Scientist: The target is a FeoA-like domain protein from Aureispira: MVLTDLNVGEKAIIENFNNPQVELVMTDMGCPLGTTIELYHKTLSNGPISIKTASGNLLAIRSNEAKNLTIRKQ

The starting minibinder is: NNVVYMAASKLDMSDEEIKFVFEIVNESFGVSEEYQKSKKKSKKTKKKALKKLRKIRKKVERKASKYPEPIIEELLEFVDEVIEDIAQ

Co-folded model of the target and the binder:
Amino acid sequence: MVLTDLNVGEKAIIENFNNPQVELVMTDMGCPLGTTIELYHKTLSNGPISIKTASGNLLAIRSNEAKNLTIRKQ
Amino acid sequence: NNVVYMAASKLDMSDEEIKFVFEIVNESFGVSEEYQKSKKKSKKTKKKALKKLRKIRKKVERKASKYPEPIIEELLEFVDEVIEDIAQ
């Protein structure tokens, strides 16, 4: 499933970023492959989302990147 | 404690820049959440939400000369994406 399939308050494990630049940024922010994230903000349908990391950081992710970010729901 | 970052770019931001990004992002999500929670999604409630988002967009535009262009461009794109999501 992809990040945009997750609902607010649900947790998931990052399986693939499907974008090397997104992977670089997210890893630098403490969210490498295999980390747990929680969906924190979600727009109506096709807007950006935000995630909360295990360290408590908030990351805003544009719809384009979120639609390609592969996760496994917990 | 939190950095808000759009994954399309990597930005090396000062504390002041981070606070501004956080303000704009949280305000924009706040408008979207308010609209999503409204009991009646009429033309009137949509126009009200869009008006609030356009005010946020103008706040970013007013700061365009104060912050690096990549930060301003990213914030405008972020706000516009929220606008487009509601306007559809």

Where do they meet?

Colleague: The structures and binding effects here are all computed, not measured. The binder's N-terminal loop lies along the target's L58–I61 strand, near helix residues V25 and M29. Binder helix 1 meets target H41–L44 and P48–S50, while helix 3 faces the target's L44–P48 loop and R62.

Scientist: What does V3I/E77L/D85S do?

Colleague: The modelled interaction gets stronger, so this becomes the template for further substitutions. In the binder's loop, I3 rests against target L58 and A60, where valine only grazed L58. In helix 3, L77 keeps touching target R62 without the salt bridge, and S85 gives up aspartate's hydrogen bonds to target L44–G47 but still touches S45. Added nonpolar contact may outweigh those losses, though no substitution is isolated.

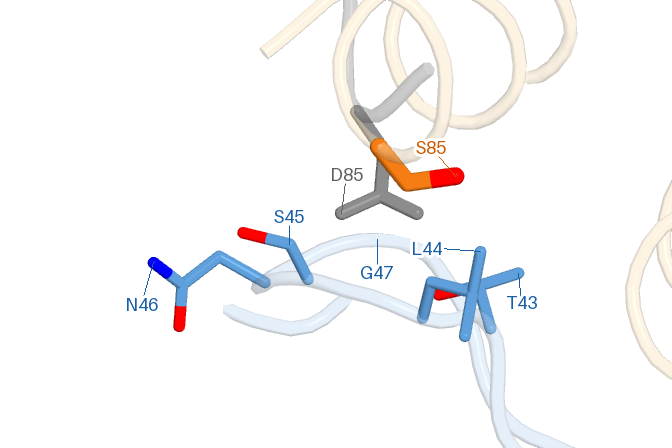
D85S beside target T43–G47, with the old side chain gray, the new one orange and target residues blue. Throughout, dashed lines are the polar contacts of just the one model drawn; the discussion ignores those that don't recur across predictions.

Scientist: And L77S/S85E?

Colleague: It is predicted to bind far more weakly, with no reliable pose. Serine may be too small to replace leucine against target R62, and glutamate may fit poorly beside target S45.

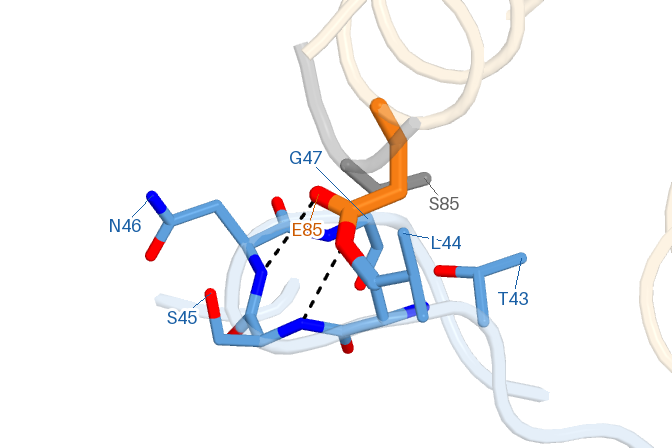
S85E beside target T43–G47.

Scientist: How about N2V/Q36Y/F78Y?

Colleague: It comes out far behind in the prediction and cannot be placed confidently. Binder N2 only brushes target L58, but Q36 hydrogen-bonds to the target's K42 backbone, and F78 sits against target P48 and A60. Tyrosines could disrupt that bond or bury a hydroxyl unfavorably.

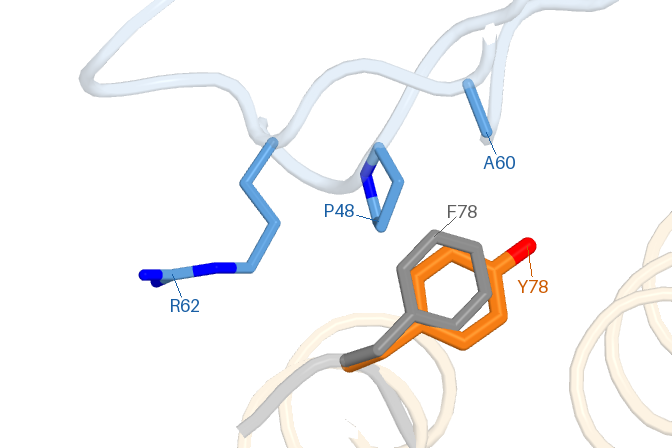
F78Y near target P48, A60 and R62, with the mutant laid onto the template's pose.

Scientist: What happens with V4R/M6L?

Colleague: This is expected to be a stronger binder and becomes the template. R4 loses side-chain contact with target L59 but keeps M29 and the backbone hydrogen bonds to L58 and A60. L6 retains methionine's contacts with target V25, M26, L59, I61 and E65, losing V22. Binder E81 also regains a hydrogen bond to the target's S63 backbone. Leucine's lower flexibility might help, but the contacts don't clearly explain the gain.

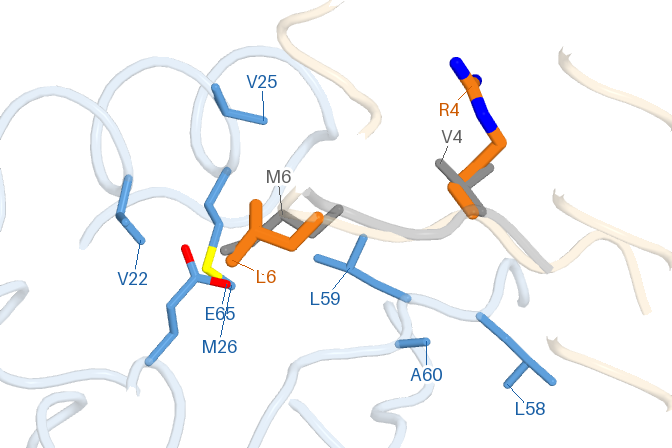
M6L and V4R near target V22, V25, M26, L58–A60 and E65.

Scientist: And L6A/A8P/V82F?

Colleague: The modelled interaction gets weaker. A6 keeps its backbone bond to target A60 but loses leucine's side-chain contacts. P8 newly touches target E65, and F82, in helix 3, meets target T43 and P48 as valine did. Lost packing or a loop stiffened by proline could be responsible.

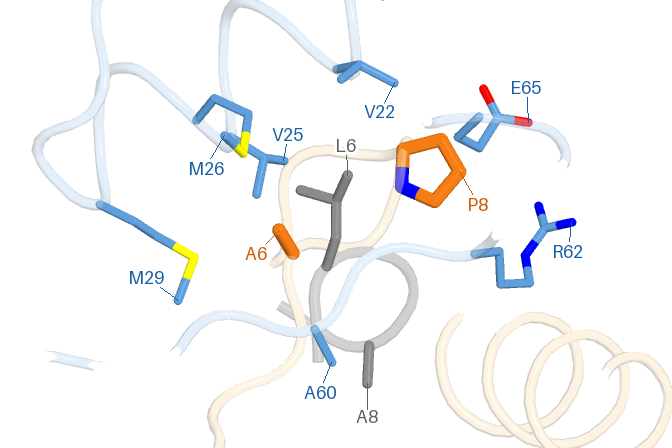
L6A and A8P near target V22, V25, M26, M29, A60, R62 and E65.

Scientist: What about R4M/A7L?

Colleague: It is expected to be a much weaker binder. Yet M4 adds contact with target L59 and keeps the backbone bonds, while L7 presses against target E65, which alanine hardly reached. Leucine may be an awkward neighbor for that charge, but the contacts don't account for so large a drop.

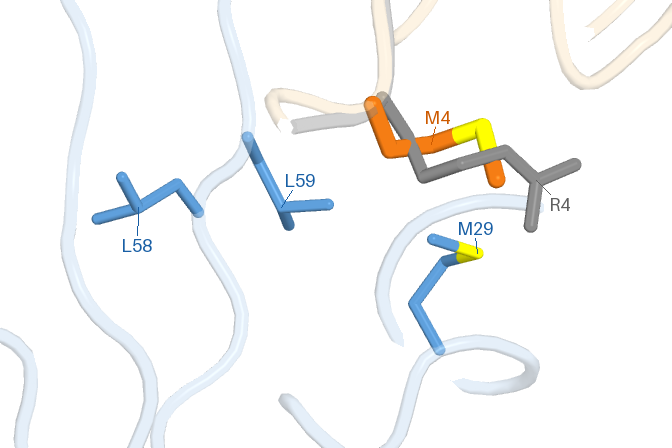
R4M beside target M29, L58 and L59.

Scientist: How does R4N/F29W/F78Y fare?

Colleague: It is predicted to bind much more weakly, and its pose is uncertain. Binder F29, in helix 1, nestles among target H41, T43, P48, I49, S50 and A60, where tryptophan may be too large. F78Y again accompanies a large loss, but neither it nor the change at strand-pairing position 4 is tested alone.

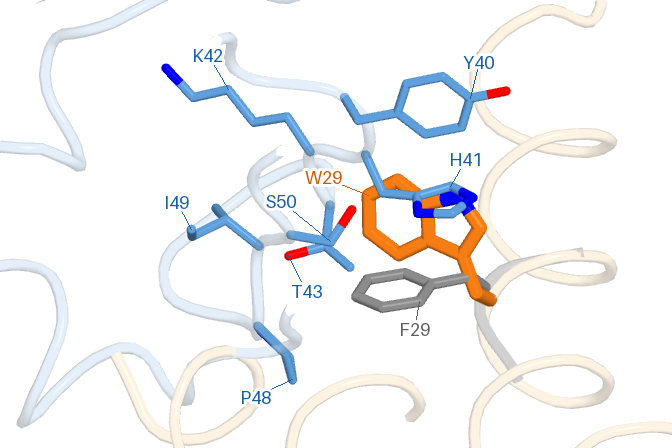
F29W near target Y40–T43 and P48–S50, with the mutant laid onto the template's pose.

Scientist: And just L6A/A8P?

Colleague: That comes out behind in the prediction too, so the pair is unfavorable even without V82F. A6 again sheds leucine's packing, while P8 touches target E65 and makes a backbone hydrogen bond to target Q21. Their effects remain entangled.

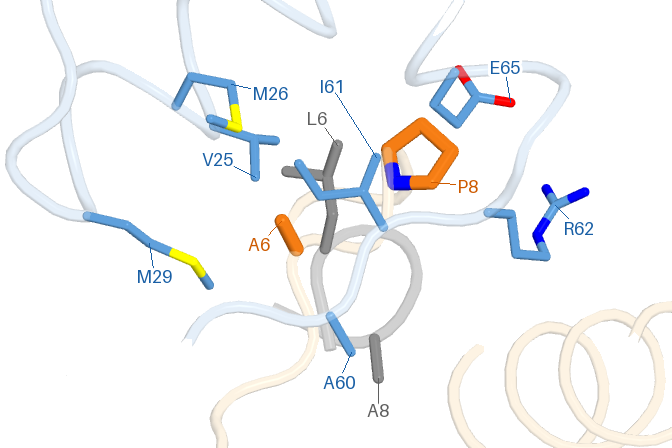
L6A and A8P near target V25, M26, M29, A60–R62 and E65.

Scientist: What does N2L/L6Y/F78Q do?

Colleague: The modelled interaction gets far weaker, with no dependable pose. Binder position 2 has little contact to lose. Tyrosine may crowd leucine's place between the target's helix and strand, and glutamine puts a polar group where phenylalanine covered target P48 and A60.

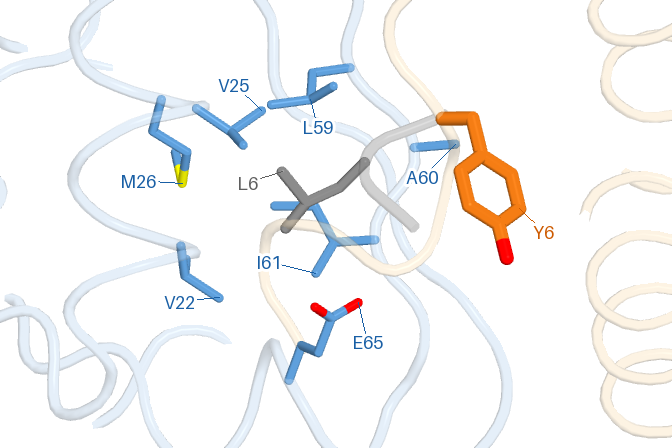
L6Y near target V22, V25, M26, L59–I61 and E65, with the mutant laid onto the template's pose.

Scientist: And E33L/V82F/S85V?

Colleague: It is predicted to bind more weakly. L33 still touches target H41, and F82 target T43 and P48, so these hydrophobic replacements find no new partners. V85 stays against target S45 but loses a backbone hydrogen bond to it. Binder F29 loses target T43, as in the earlier V82F mutant, hinting at crowding.

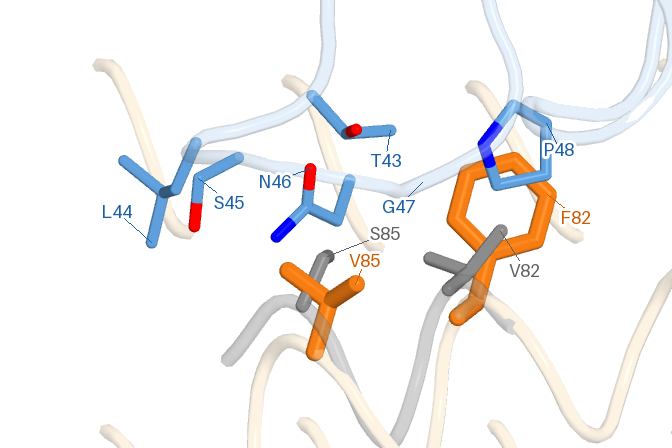
S85V and V82F beside target T43–P48.

Scientist: How about A7Y/S85N?

Colleague: This mutant falls far behind in the prediction, without a trustworthy pose. Tyrosine adds bulk near target E65, and asparagine replaces the small serine at target S45. Both mutants enlarging binder A7 fare badly, suggesting limited room, though each carries another substitution.

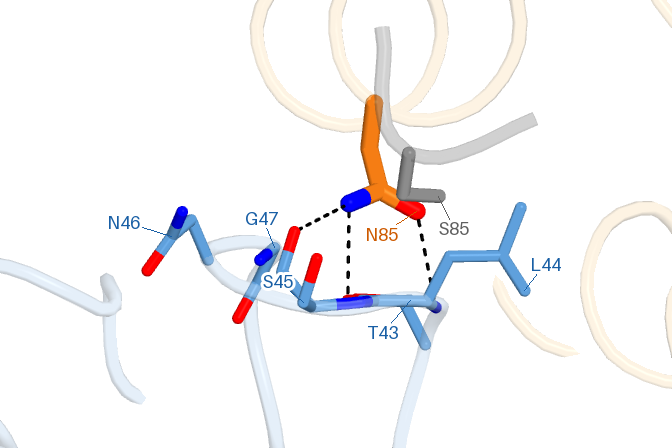
S85N beside target T43–G47.

Scientist: What about S9V/V25F/Q36N?

Colleague: A much weaker binder is expected. V9 just skims target M29, and N36 preserves glutamine's contacts with target K42 and L44. F25, in binder helix 1, now leans on target A60, while binder I3 loses contact with that residue and R4 loses its backbone bond there. The ring may be prying the loop away.

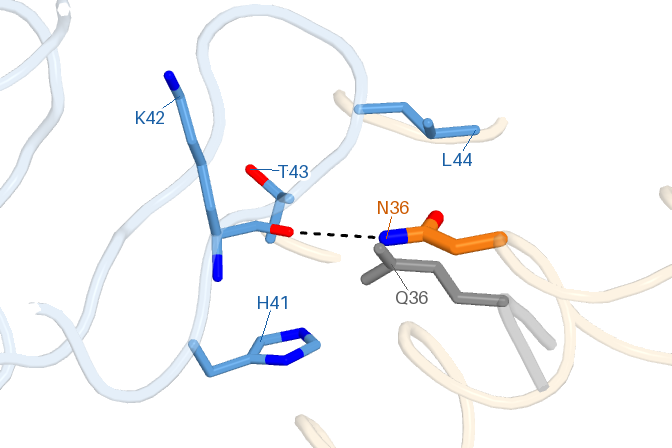
Q36N beside target H41–L44.

Scientist: And R4G/L77F/V82I?

Colleague: The modelled interaction gets much weaker, and the pose shifts. G4 loses target M29 and the backbone bond to L58, while binder I3 moves from target L58 and A60 to V22, V25 and E65. F77 hardly reaches target R62, and I82 loses target T43. Glycine's flexibility may loosen the strand pairing.

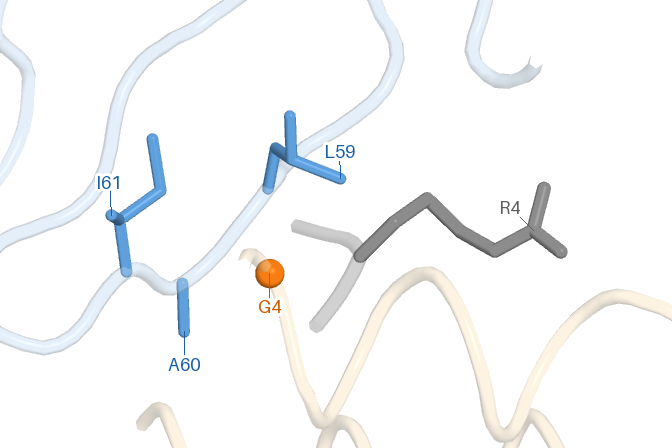
R4G near target L59–I61, with the template laid onto the new pose.

Scientist: What happens with N2Q/E74D?

Colleague: It is predicted to bind far more weakly. Q2 gains a backbone bond to target L58, but the shorter D74, in helix 3, loses the salt bridge to target R62. Binder I3 and F78 both lose target A60, so the disturbance seems to extend beyond that bridge.

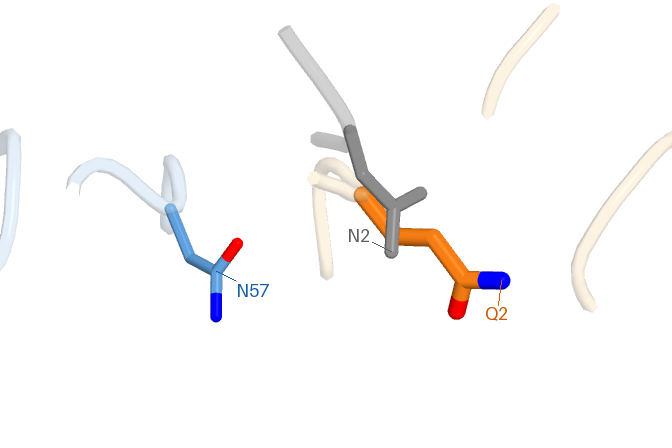
N2Q beside target N57.

Scientist: And Y5F/E33P/Y35A?

Colleague: The prediction puts it far behind. F5 lacks the hydroxyl and loses both the hydrogen bond to target R62 and contact with A60. P33 leaves target H41, and A35 leaves L44. Proline may also distort binder helix 1, since Q36 loses its bond to target K42.

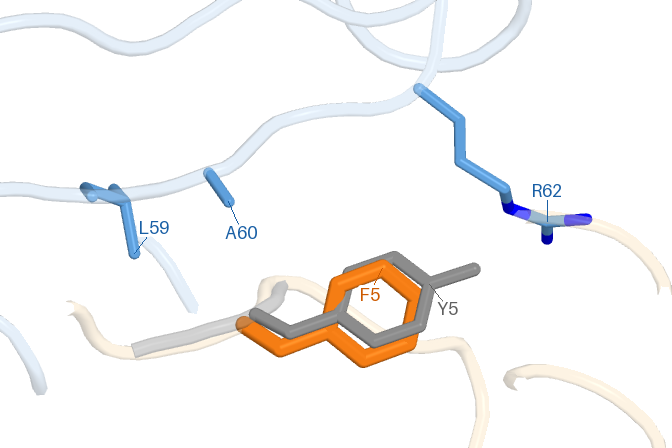
Y5F near target L59, A60 and R62.

Scientist: How does R4E/L6A/E81D fare?

Colleague: It comes out ahead in the prediction and becomes the template. E4 keeps the backbone bonds and adds target L59. A6 retains only L59 and its bond to A60, while binder S9 settles against target M29. D81 keeps target P48 and the R62 salt bridge but loses the bond to S63. Target R62 also loses its hydrogen bond with binder Y5 and its bridge with E74, so the contacts don't readily explain the gain. Alanine at 6 is evidently tolerated here, so the earlier L6A losses may reflect A8P or the different context.

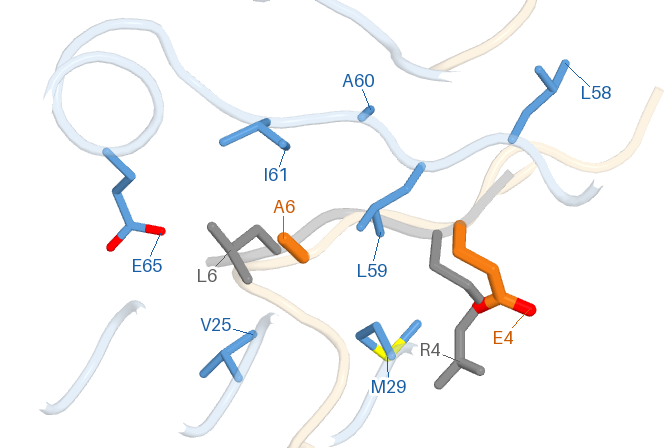
L6A and R4E near target V25, M29, L58–I61 and E65.

Scientist: Which design is best overall?

Colleague: That one, carrying V3I/V4E/M6A/E77L/E81D/D85S. It has a confidently modelled interface and is predicted to bind far more tightly than the start: NNIEYAAASKLDMSDEEIKFVFEIVNESFGVSEEYQKSKKKSKKTKKKALKKLRKIRKKVERKASKYPEPIIEELLLFVDDVIESIAQ

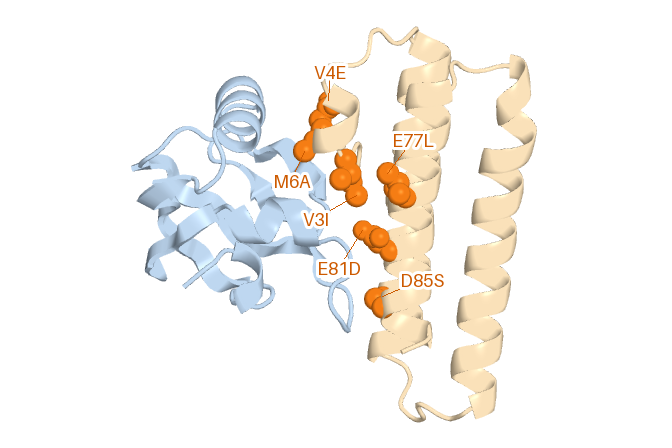
The final complex, with the target pale blue, the binder pale orange and side chains that differ from the start as orange spheres.

Scientist: So what does this target want?

Colleague: The predictions favor a binder whose positions 4 and 6 pair through their backbones with target L58 and A60, flanked by aliphatic I3 and aromatic Y5. Position 4 accepts either charge, and 6 can be leucine or, in the right context, alanine. They favor phenylalanines at binder 29 and 78 against target P48 and A60, with compact V82 alongside and Y35 and Q36 at target L44. Target R62 suits leucine at binder 77 and an acid at 81, while small serine at 85 suits target S45.

Because the substitutions come in groups, the cautions are tentative. The predictions disfavor bulk at binder 7, 25, 29 and 82, polar replacements at 78, glycine at 4, and proline at 8 or 33. Extra contacts count for little when that backbone pairing or the packing around target A60 is disturbed.